The target is a Mug135-like C-terminal domain-containing protein from the fungus Armillaria, and the sequence used here may be a single domain of it. Its binding site is a largely helical stretch that mixes nonpolar side chains with polar and charged ones, joined by a few loop residues. All structures and effects below come from computational prediction, and none has been confirmed by experiment.

Target sequence: MSTGYDQGDKMPAWAAAMERRLTRQLVEITEDLKDHAASIKGLLTSIDGQLNEPLNGMTNRLIKIEINTARTINFSCGDGTCRPYELVPSSDGKYLHNLPELRTAQDLRNLNDVQLNRYLNGYGLEYGHDTARNEKLALLCGYIGGSLE

The starting design is a minibinder of 94 residues: SEIEELMDDFEEIFMRMRRNAKLLNKKKRLELFKELEHSWNIFKKVLEFLGLSENPRAQKLARMYNLIKELYTKDLSPEEEDEIREKIQEVANE

The predicted pose of the binder on its target:
């Protein structure tokens, strides 16, 4: 029963039965793969809900607490000459780089206009072109919990 | 207190990470640990601000954190991983 069987319109019964069997097996394998993929997706979603989501939520809470705690300490420091101000991170939890540290009220007063604007921008504090330097300093000082007077 | 809630949250996250480490390849372990490390460093800063760096529960959590760091960042044999998971549980039970 070689390759000599009829090439016409009809397939032998054994070949048709084999084709149906192979097709059924392929469908079953495909359905098993789909079920496996769905199970893996469910597992990855559960891991994300167990680990990544709670961790991200905790990080956001901690950033807010760090900022508020530092500002609260600084409120009690007066001009910072007896106890230097704690550095205050921005809302994303990062510290501003390539700027003088703000440890005393004099450190704020010593900022040049470029540095002052960079601090205000880094902290997300809004100001206009007509905002006076003393108003900018008050915004910055208010954010970190310091005292200029 | 908010600090006690944070300690509860860290302990729960450490235990979840202990349980789920086997389900994560090396790349995912490192990614997740970097997020934990960021949160933990902020928490240490908050503890310093509040004068709580020597708090016994905080020190216990620090030991659990270091074990989680080993589990998630080191190239370990299956036996070494089992030993670290057991030690995390022992510290948690103190």
């Amino acid at each position: 029963m070689s390759t000599g069987y009829d090439q016409g319109d009809k397939m032998p019964a054994w070949a048709a039965a084999m084709e149906r069997r192979l097709t059924r097996q392929l469908v079953e394998i495909t359905e098993d793969l789909k079920d496996h993929a769905a199970s893996i997706k469910g597992l990855l979603t559960s891991i994300d809900g167990q680990l990544n989501e709670p961790l991200n939520g905790m990080t956001n809470r901690l950033i807010k607490i760090e900022i508020n705690t530092a500002r609260t300490i600084n409120f009690s420091c007066g001009d910072g000459t007896c106890r230097p101000y704690e550095l205050v991170p921005s809302s994303d939890g990062k510290y501003l780089h390539n700027l003088p540290e703000l440890r005393t009220a004099q450190d704020l007063r010593n900022l040049n206009d470029v540095q002052l604007n960079r601090y205000l921008n880094g902290y997300g504090l809004e100001y206009g072109h007509d905002t006076a330097r003393n108003e900018k300093l008050a915004l910055l000082c208010g954010y970190i919990g310091g005292s200029l007077e | 207190s908010e600090i006690e809630e944070l300690m509860d949250d860290f302990e729960e996250i450490f235990m979840r990470m202990r349980r789920n480490a086997k389900l994560l390849n090396k790349k995912k372990r490192l990614e997740l640990f970097k997020e934990l490390e960021h949160s933990w460093n902020i928490f240490k800063k908050v503890l310093e601000f509040l004068g709580l760096s020597e708090n016994p529960r905080a020190q216990k959590l620090a030991r659990m954190y270091n074990l989680i760091k080993e589990l998630y960042t080191k190239d370990l044999s299956p036996e070494e991983e089992d030993e670290i998971r057991e030690k995390i549980q022992e510290v948690a039970n103190e």

The binder meets the site with its first two helices. On the first, E5 and D9 form salt bridges with target R61, while L6 and F10 lie against target L62. The second runs from target L51 to I73, placing mostly nonpolar side chains along the way.

Round 1 changes I to L at position 42, in the binder's second helix, and is predicted to weaken binding greatly. The isoleucine rests against target L62, whereas the variant cannot be placed on the target with confidence. The two side chains differ only in branching, so shape may matter here, though the contacts do not account for so large a loss.

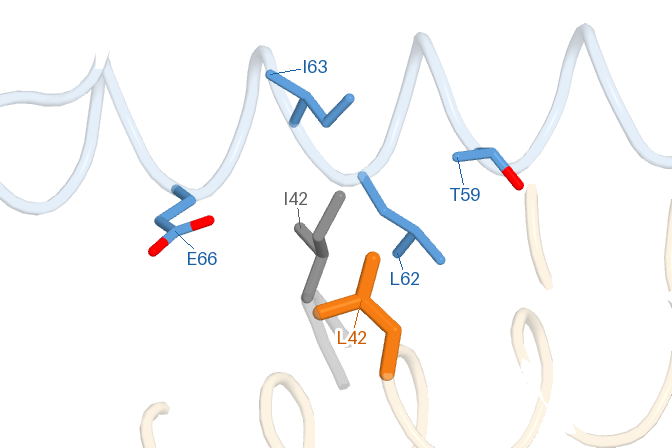
I to L at position 42 beside target T59, L62, I63 and E66, with the old side chain in gray, the new one in orange and target residues in blue. Only one of the repeated predictions is pictured each time, with dashes for its possible hydrogen bonds; the text goes by what most predictions agree on, which may be fewer bonds.

Round 2 combines F to L at position 10, R to W at position 16 and F to H at position 43. Computed binding goes down. Both phenylalanines originally touch target L62, and binder R16 lies along target Q50 and hydrogen bonds to its backbone. The variant has no reliable bound structure, and the loss cannot be assigned to any one mutation.

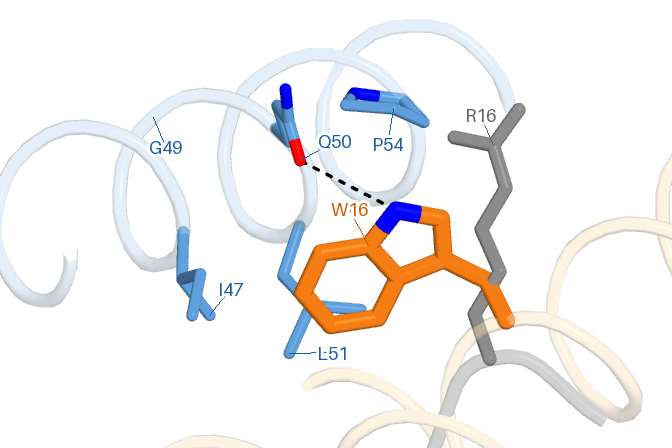
R to W at position 16, near target I47, G49, Q50, L51 and P54.

Round 3 tries R to Y at position 16 alone, and is predicted to bind far worse. No dependable complex emerges. A rigid tyrosine ring probably cannot reproduce the way the flexible arginine, on the first helix, reaches the backbone of target Q50.

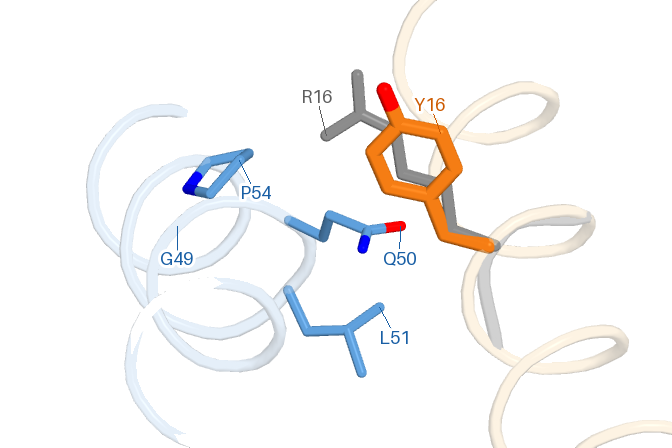
R to Y at position 16, laid onto the earlier design's pose, near target G49, Q50, L51 and P54.

Round 4, R to A at position 16, is predicted to diminish binding. Alanine is too short to reach target Q50 as arginine does, and the placement is again uncertain. Since small and aromatic replacements both lose, the likely cause is the missing arginine interaction more than crowding alone.

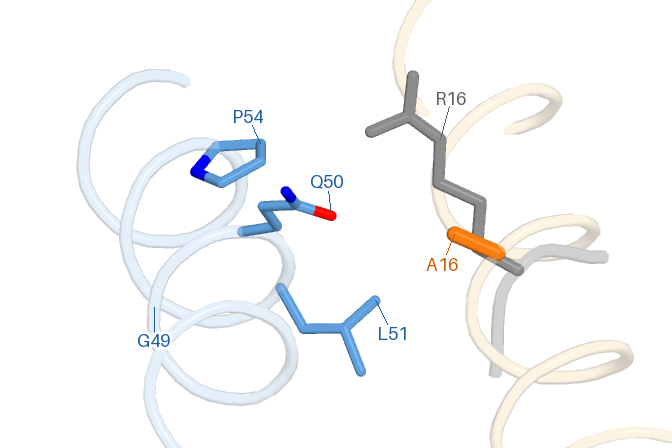
R to A at position 16, with target G49, Q50, L51 and P54.

Round 5 joins R to A at position 16 with L to Q at position 24 and E to I at position 35. The result is far inferior by the score, with no trustworthy pose. In the starting design, the binder's loop residue L24 covers target I47, and its E35 only grazes target L55, N56 and T59. The drop exceeds that from the alanine alone, suggesting a further cost from one or both added mutations.

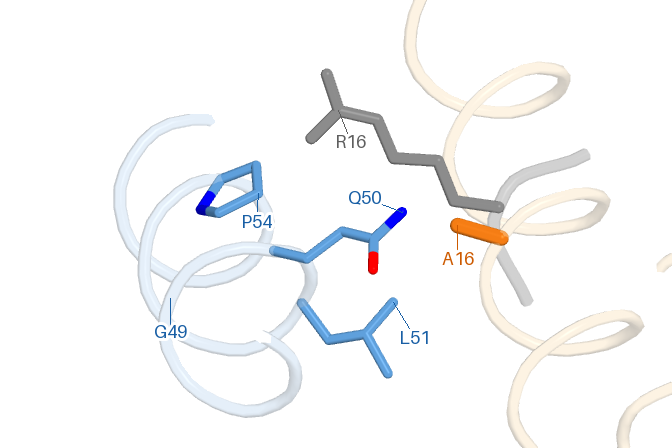
The R to A mutation at position 16 in this variant, near target G49, Q50, L51 and P54.

Round 6 changes E to K at position 35, on the second helix, and is predicted to strengthen binding. Where glutamate hardly reaches the target, lysine hydrogen bonds to target N52 and N56 and lies against L55. Its long carbon chain suits the leucine and its amino tip can donate to the asparagine oxygens, which plausibly explains the gain. This becomes the best design so far, and K35 is carried forward.

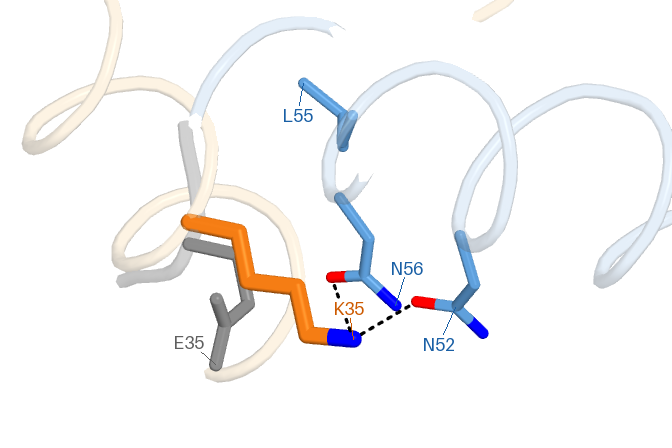
E to K at position 35, with target N52, L55 and N56.

Round 7 introduces I to W at position 42, and computed binding falls sharply. In the best design so far, the isoleucine sits against target L62 and E66. With tryptophan the binder finds no convincing placement, perhaps because the broad, rigid ring fits poorly between the helices.

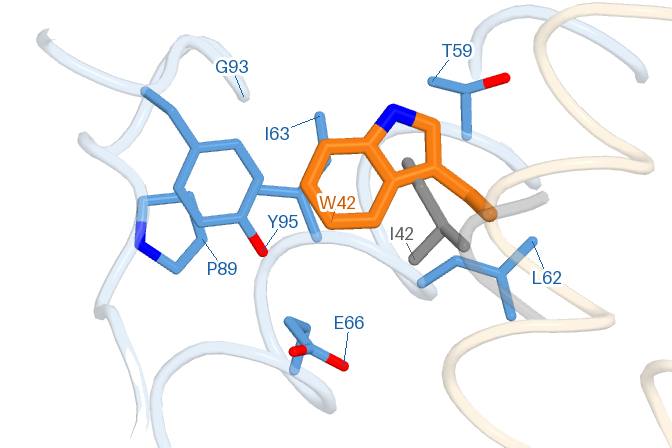
I to W at position 42, among target T59, L62, I63, E66, P89, G93 and Y95.

Round 8, N to L at position 20 in the first helix, is predicted to boost binding. Asparagine hydrogen bonds to target Q50; leucine gives up that bond and nestles against both Q50 and L51. Binder H38 also comes into contact with target T59. Covering nonpolar surface seems worth more here than a hydrogen bond that water could replace. L20 joins K35 in the best design so far.

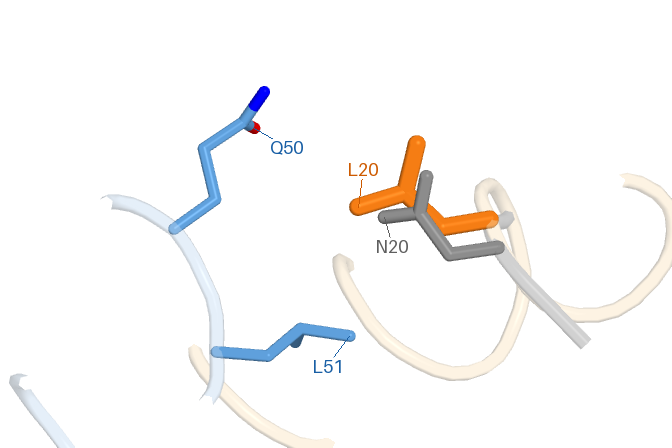
N to L at position 20, with target Q50 and L51.

Round 9 makes three mutations in the second helix: L to Y at position 36, S to Y at position 39 and F to Y at position 49. The variant is predicted to bind much worse. Beforehand, binder L36 touches target L55, S39 meets target M58 and hydrogen bonds to T59, and F49 rests on target T69, A70, I73 and E86. Added bulk may crowd these contacts, but with no credible pose the individual effects remain unknown.

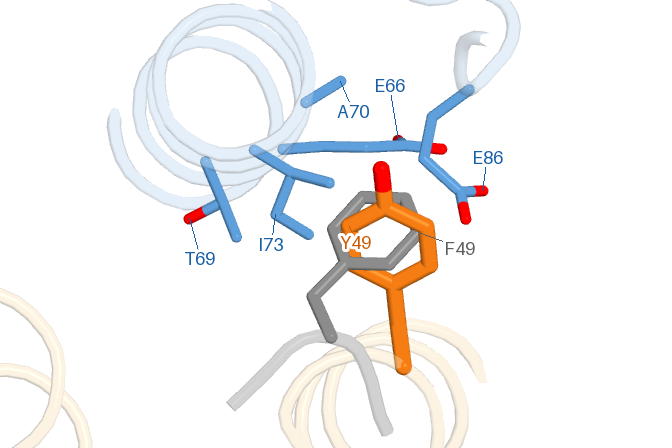
F to Y at position 49, near target E66, T69, A70, I73 and E86.

Round 10 changes F to Y at position 43, also in the second helix, and is predicted to weaken binding substantially. Either ring lies against target L62, so the contacts do not explain the loss. One possibility is that the added hydroxyl is buried without a hydrogen-bonding partner.

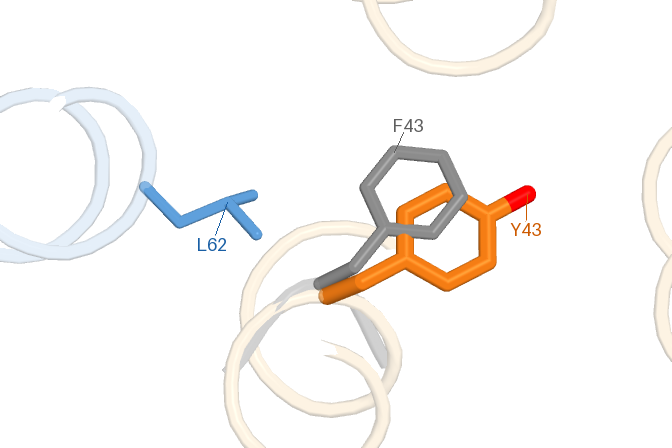
F to Y at position 43, beside target L62.

Round 11 brings together L to I at position 6, N to S at position 25 and I to R at position 42. Computed binding goes up. Binder I6 keeps the leucine's contacts with target R61 and L62 and adds I65, while loop position 25 has no lasting target contact in either form. Binder R42 leaves target L62, lies against I63 and G93, hydrogen bonds to the G93 backbone and forms a salt bridge with E66, which binder K45 relinquishes.

Arginine offers reach and charge that leucine and tryptophan lack, making it a plausible contributor, but no variant isolates it. All three mutations pass into the best design so far.

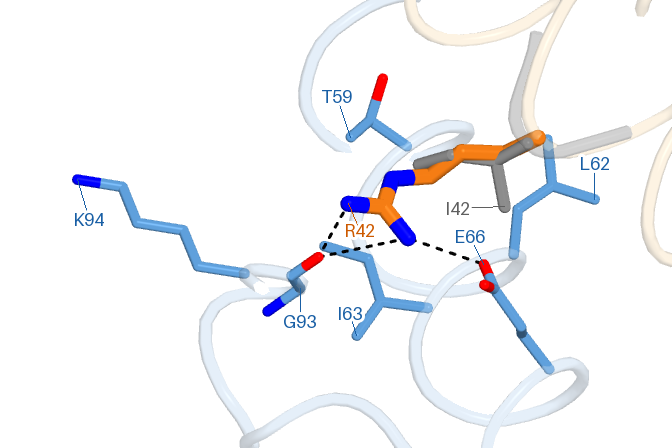
I to R at position 42, among target T59, L62, I63, E66, G93 and K94.

Round 12, F to I at position 10 in the first helix, leaves predicted binding about the same. The smaller side chain keeps contact with target M58 but loses L62, which binder I6 and F43 may cover adequately. The design retains F10.

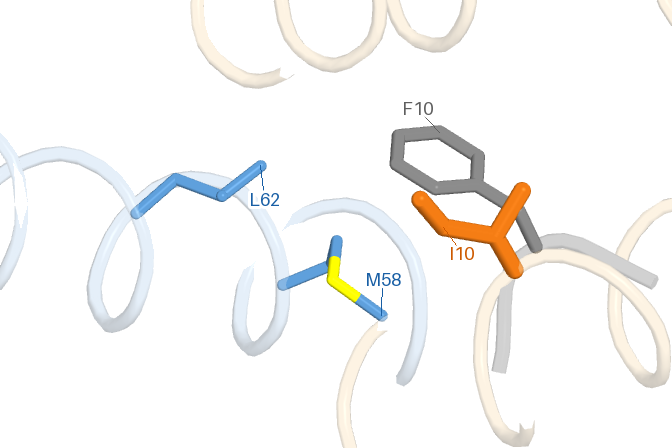
F to I at position 10, with target M58 and L62.

Round 13 changes L to P at position 20 and is greatly inferior by the score. Leucine covers target Q50 and L51, while the proline variant has no well-defined bound position. Proline lacks both the reach and a backbone amide hydrogen, so it may distort the first helix as well as forfeit the packing.

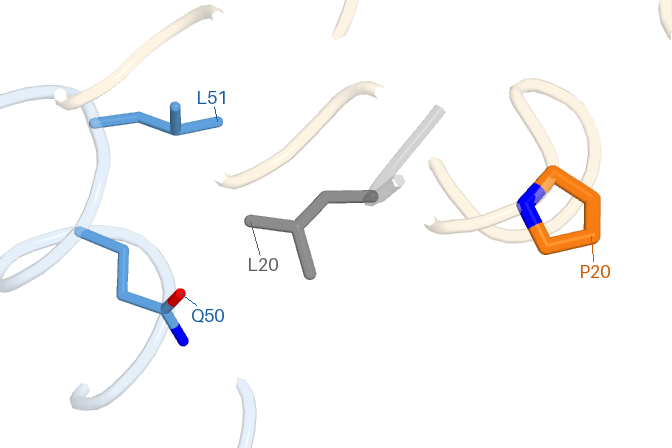
L to P at position 20, laid onto the earlier design's pose, near target Q50 and L51.

Round 14 makes E to D at position 54, and computed binding is essentially unchanged. Neither acidic residue in this binder loop has a consistent contact with the target, and the mutation is not kept.

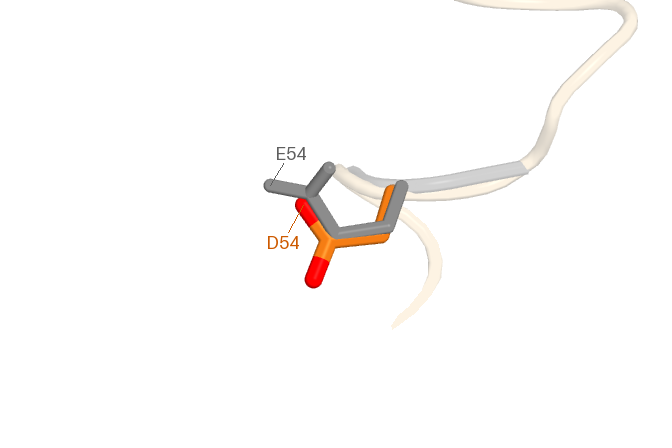
E to D at position 54, with no target residue close enough to be drawn.

Round 15, N to D at position 66, is about level by the score. This position in the binder's third helix makes no stable target contact before or after, so the new charge has no evident partner. The asparagine stays.

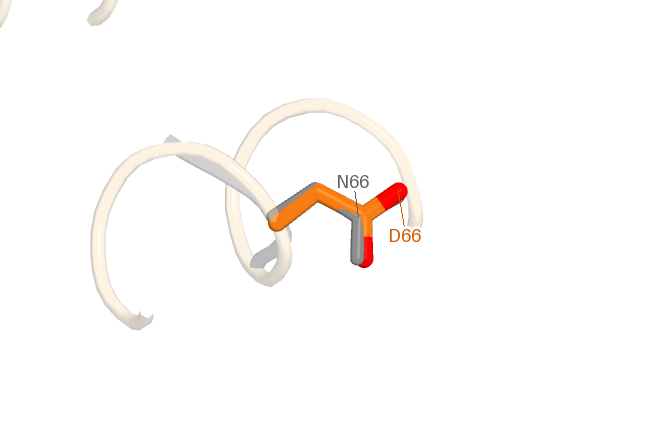
N to D at position 66, with no target residue near enough to show.

Round 16 combines R to K at position 19, R to I at position 85 and V to I at position 91, with little effect on predicted binding. Binder R19, on the first helix, only brushes target Q50, and lysine does not maintain that contact. The other two positions, on the fourth helix, do not engage the target. None is adopted.

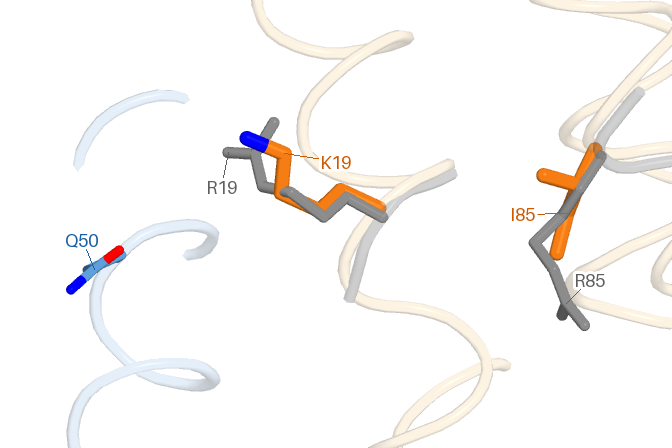
R to K at position 19 and R to I at position 85, with target Q50.

Round 17 changes L to K at position 36, in the second helix, and is predicted to diminish binding severely. Lysine keeps the contact with target L55, touches L51, and hydrogen bonds to the L51 backbone and to N52. However, binder K35 loses its bonds to target N52 and N56. Binder I6 also trades target I65 for M58, and binder K45 regains its salt bridge with target E66. The adjacent lysines may compete, and burying a charge among leucines is probably costly despite the new bonds.

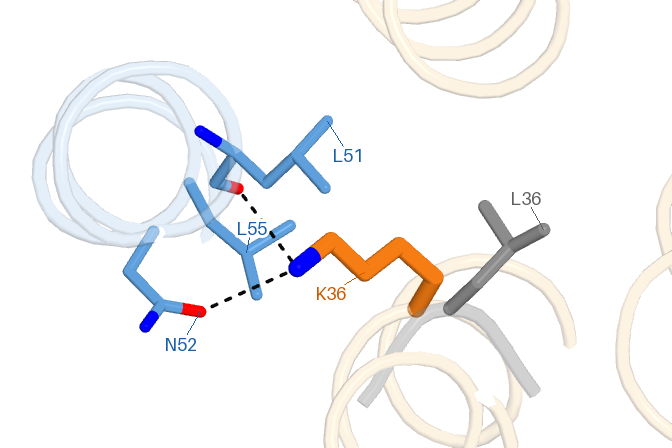
L to K at position 36, with target L51, N52 and L55.

The best design overall is the one from round 11, carrying I6, L20, S25, K35 and R42. It is predicted to bind far better than the starting design, and its modelled interface is confident.

Final sequence: SEIEEIMDDFEEIFMRMRRLAKLLSKKKRLELFKKLEHSWNRFKKVLEFLGLSENPRAQKLARMYNLIKELYTKDLSPEEEDEIREKIQEVANE

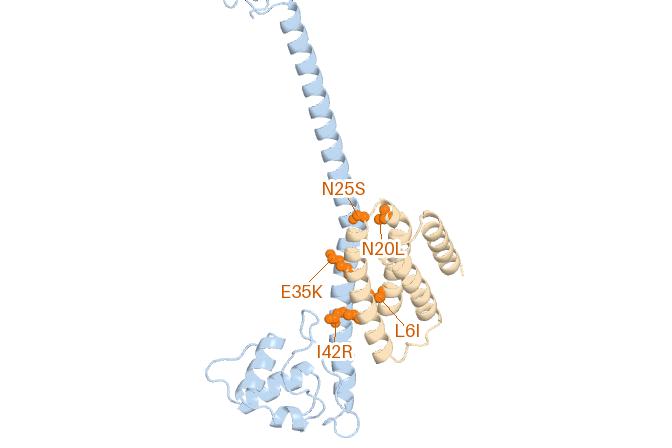
The final complex, with the target in pale blue, the binder in pale orange and the side chains that differ from the start as orange spheres.

The predictions favor a binder that covers the target's nonpolar strip with closely fitting side chains: leucine at position 20 for target Q50 and L51, leucine at 36 for L55, phenylalanine or isoleucine at 10 for M58, and phenylalanine at 43 for L62. Around that strip they favor long, positively charged residues, with R16 reaching the backbone of target Q50 and K35 reaching target N52 and N56. Binder R42, paired with target E66 and G93, and binder I6, against target R61, L62 and I65, are supported only as part of a combined change. Binder E5 and D9 opposite target R61, S39 at target T59, and L24 and F49 at the ends of the site remain in the interface, though none is tested alone.

The predictions disfavor alanine or tyrosine at binder position 16, proline at 20, lysine at 36, leucine or tryptophan at 42, and tyrosine at 43. The mutations tried away from the interface offer no clear computed gain of their own.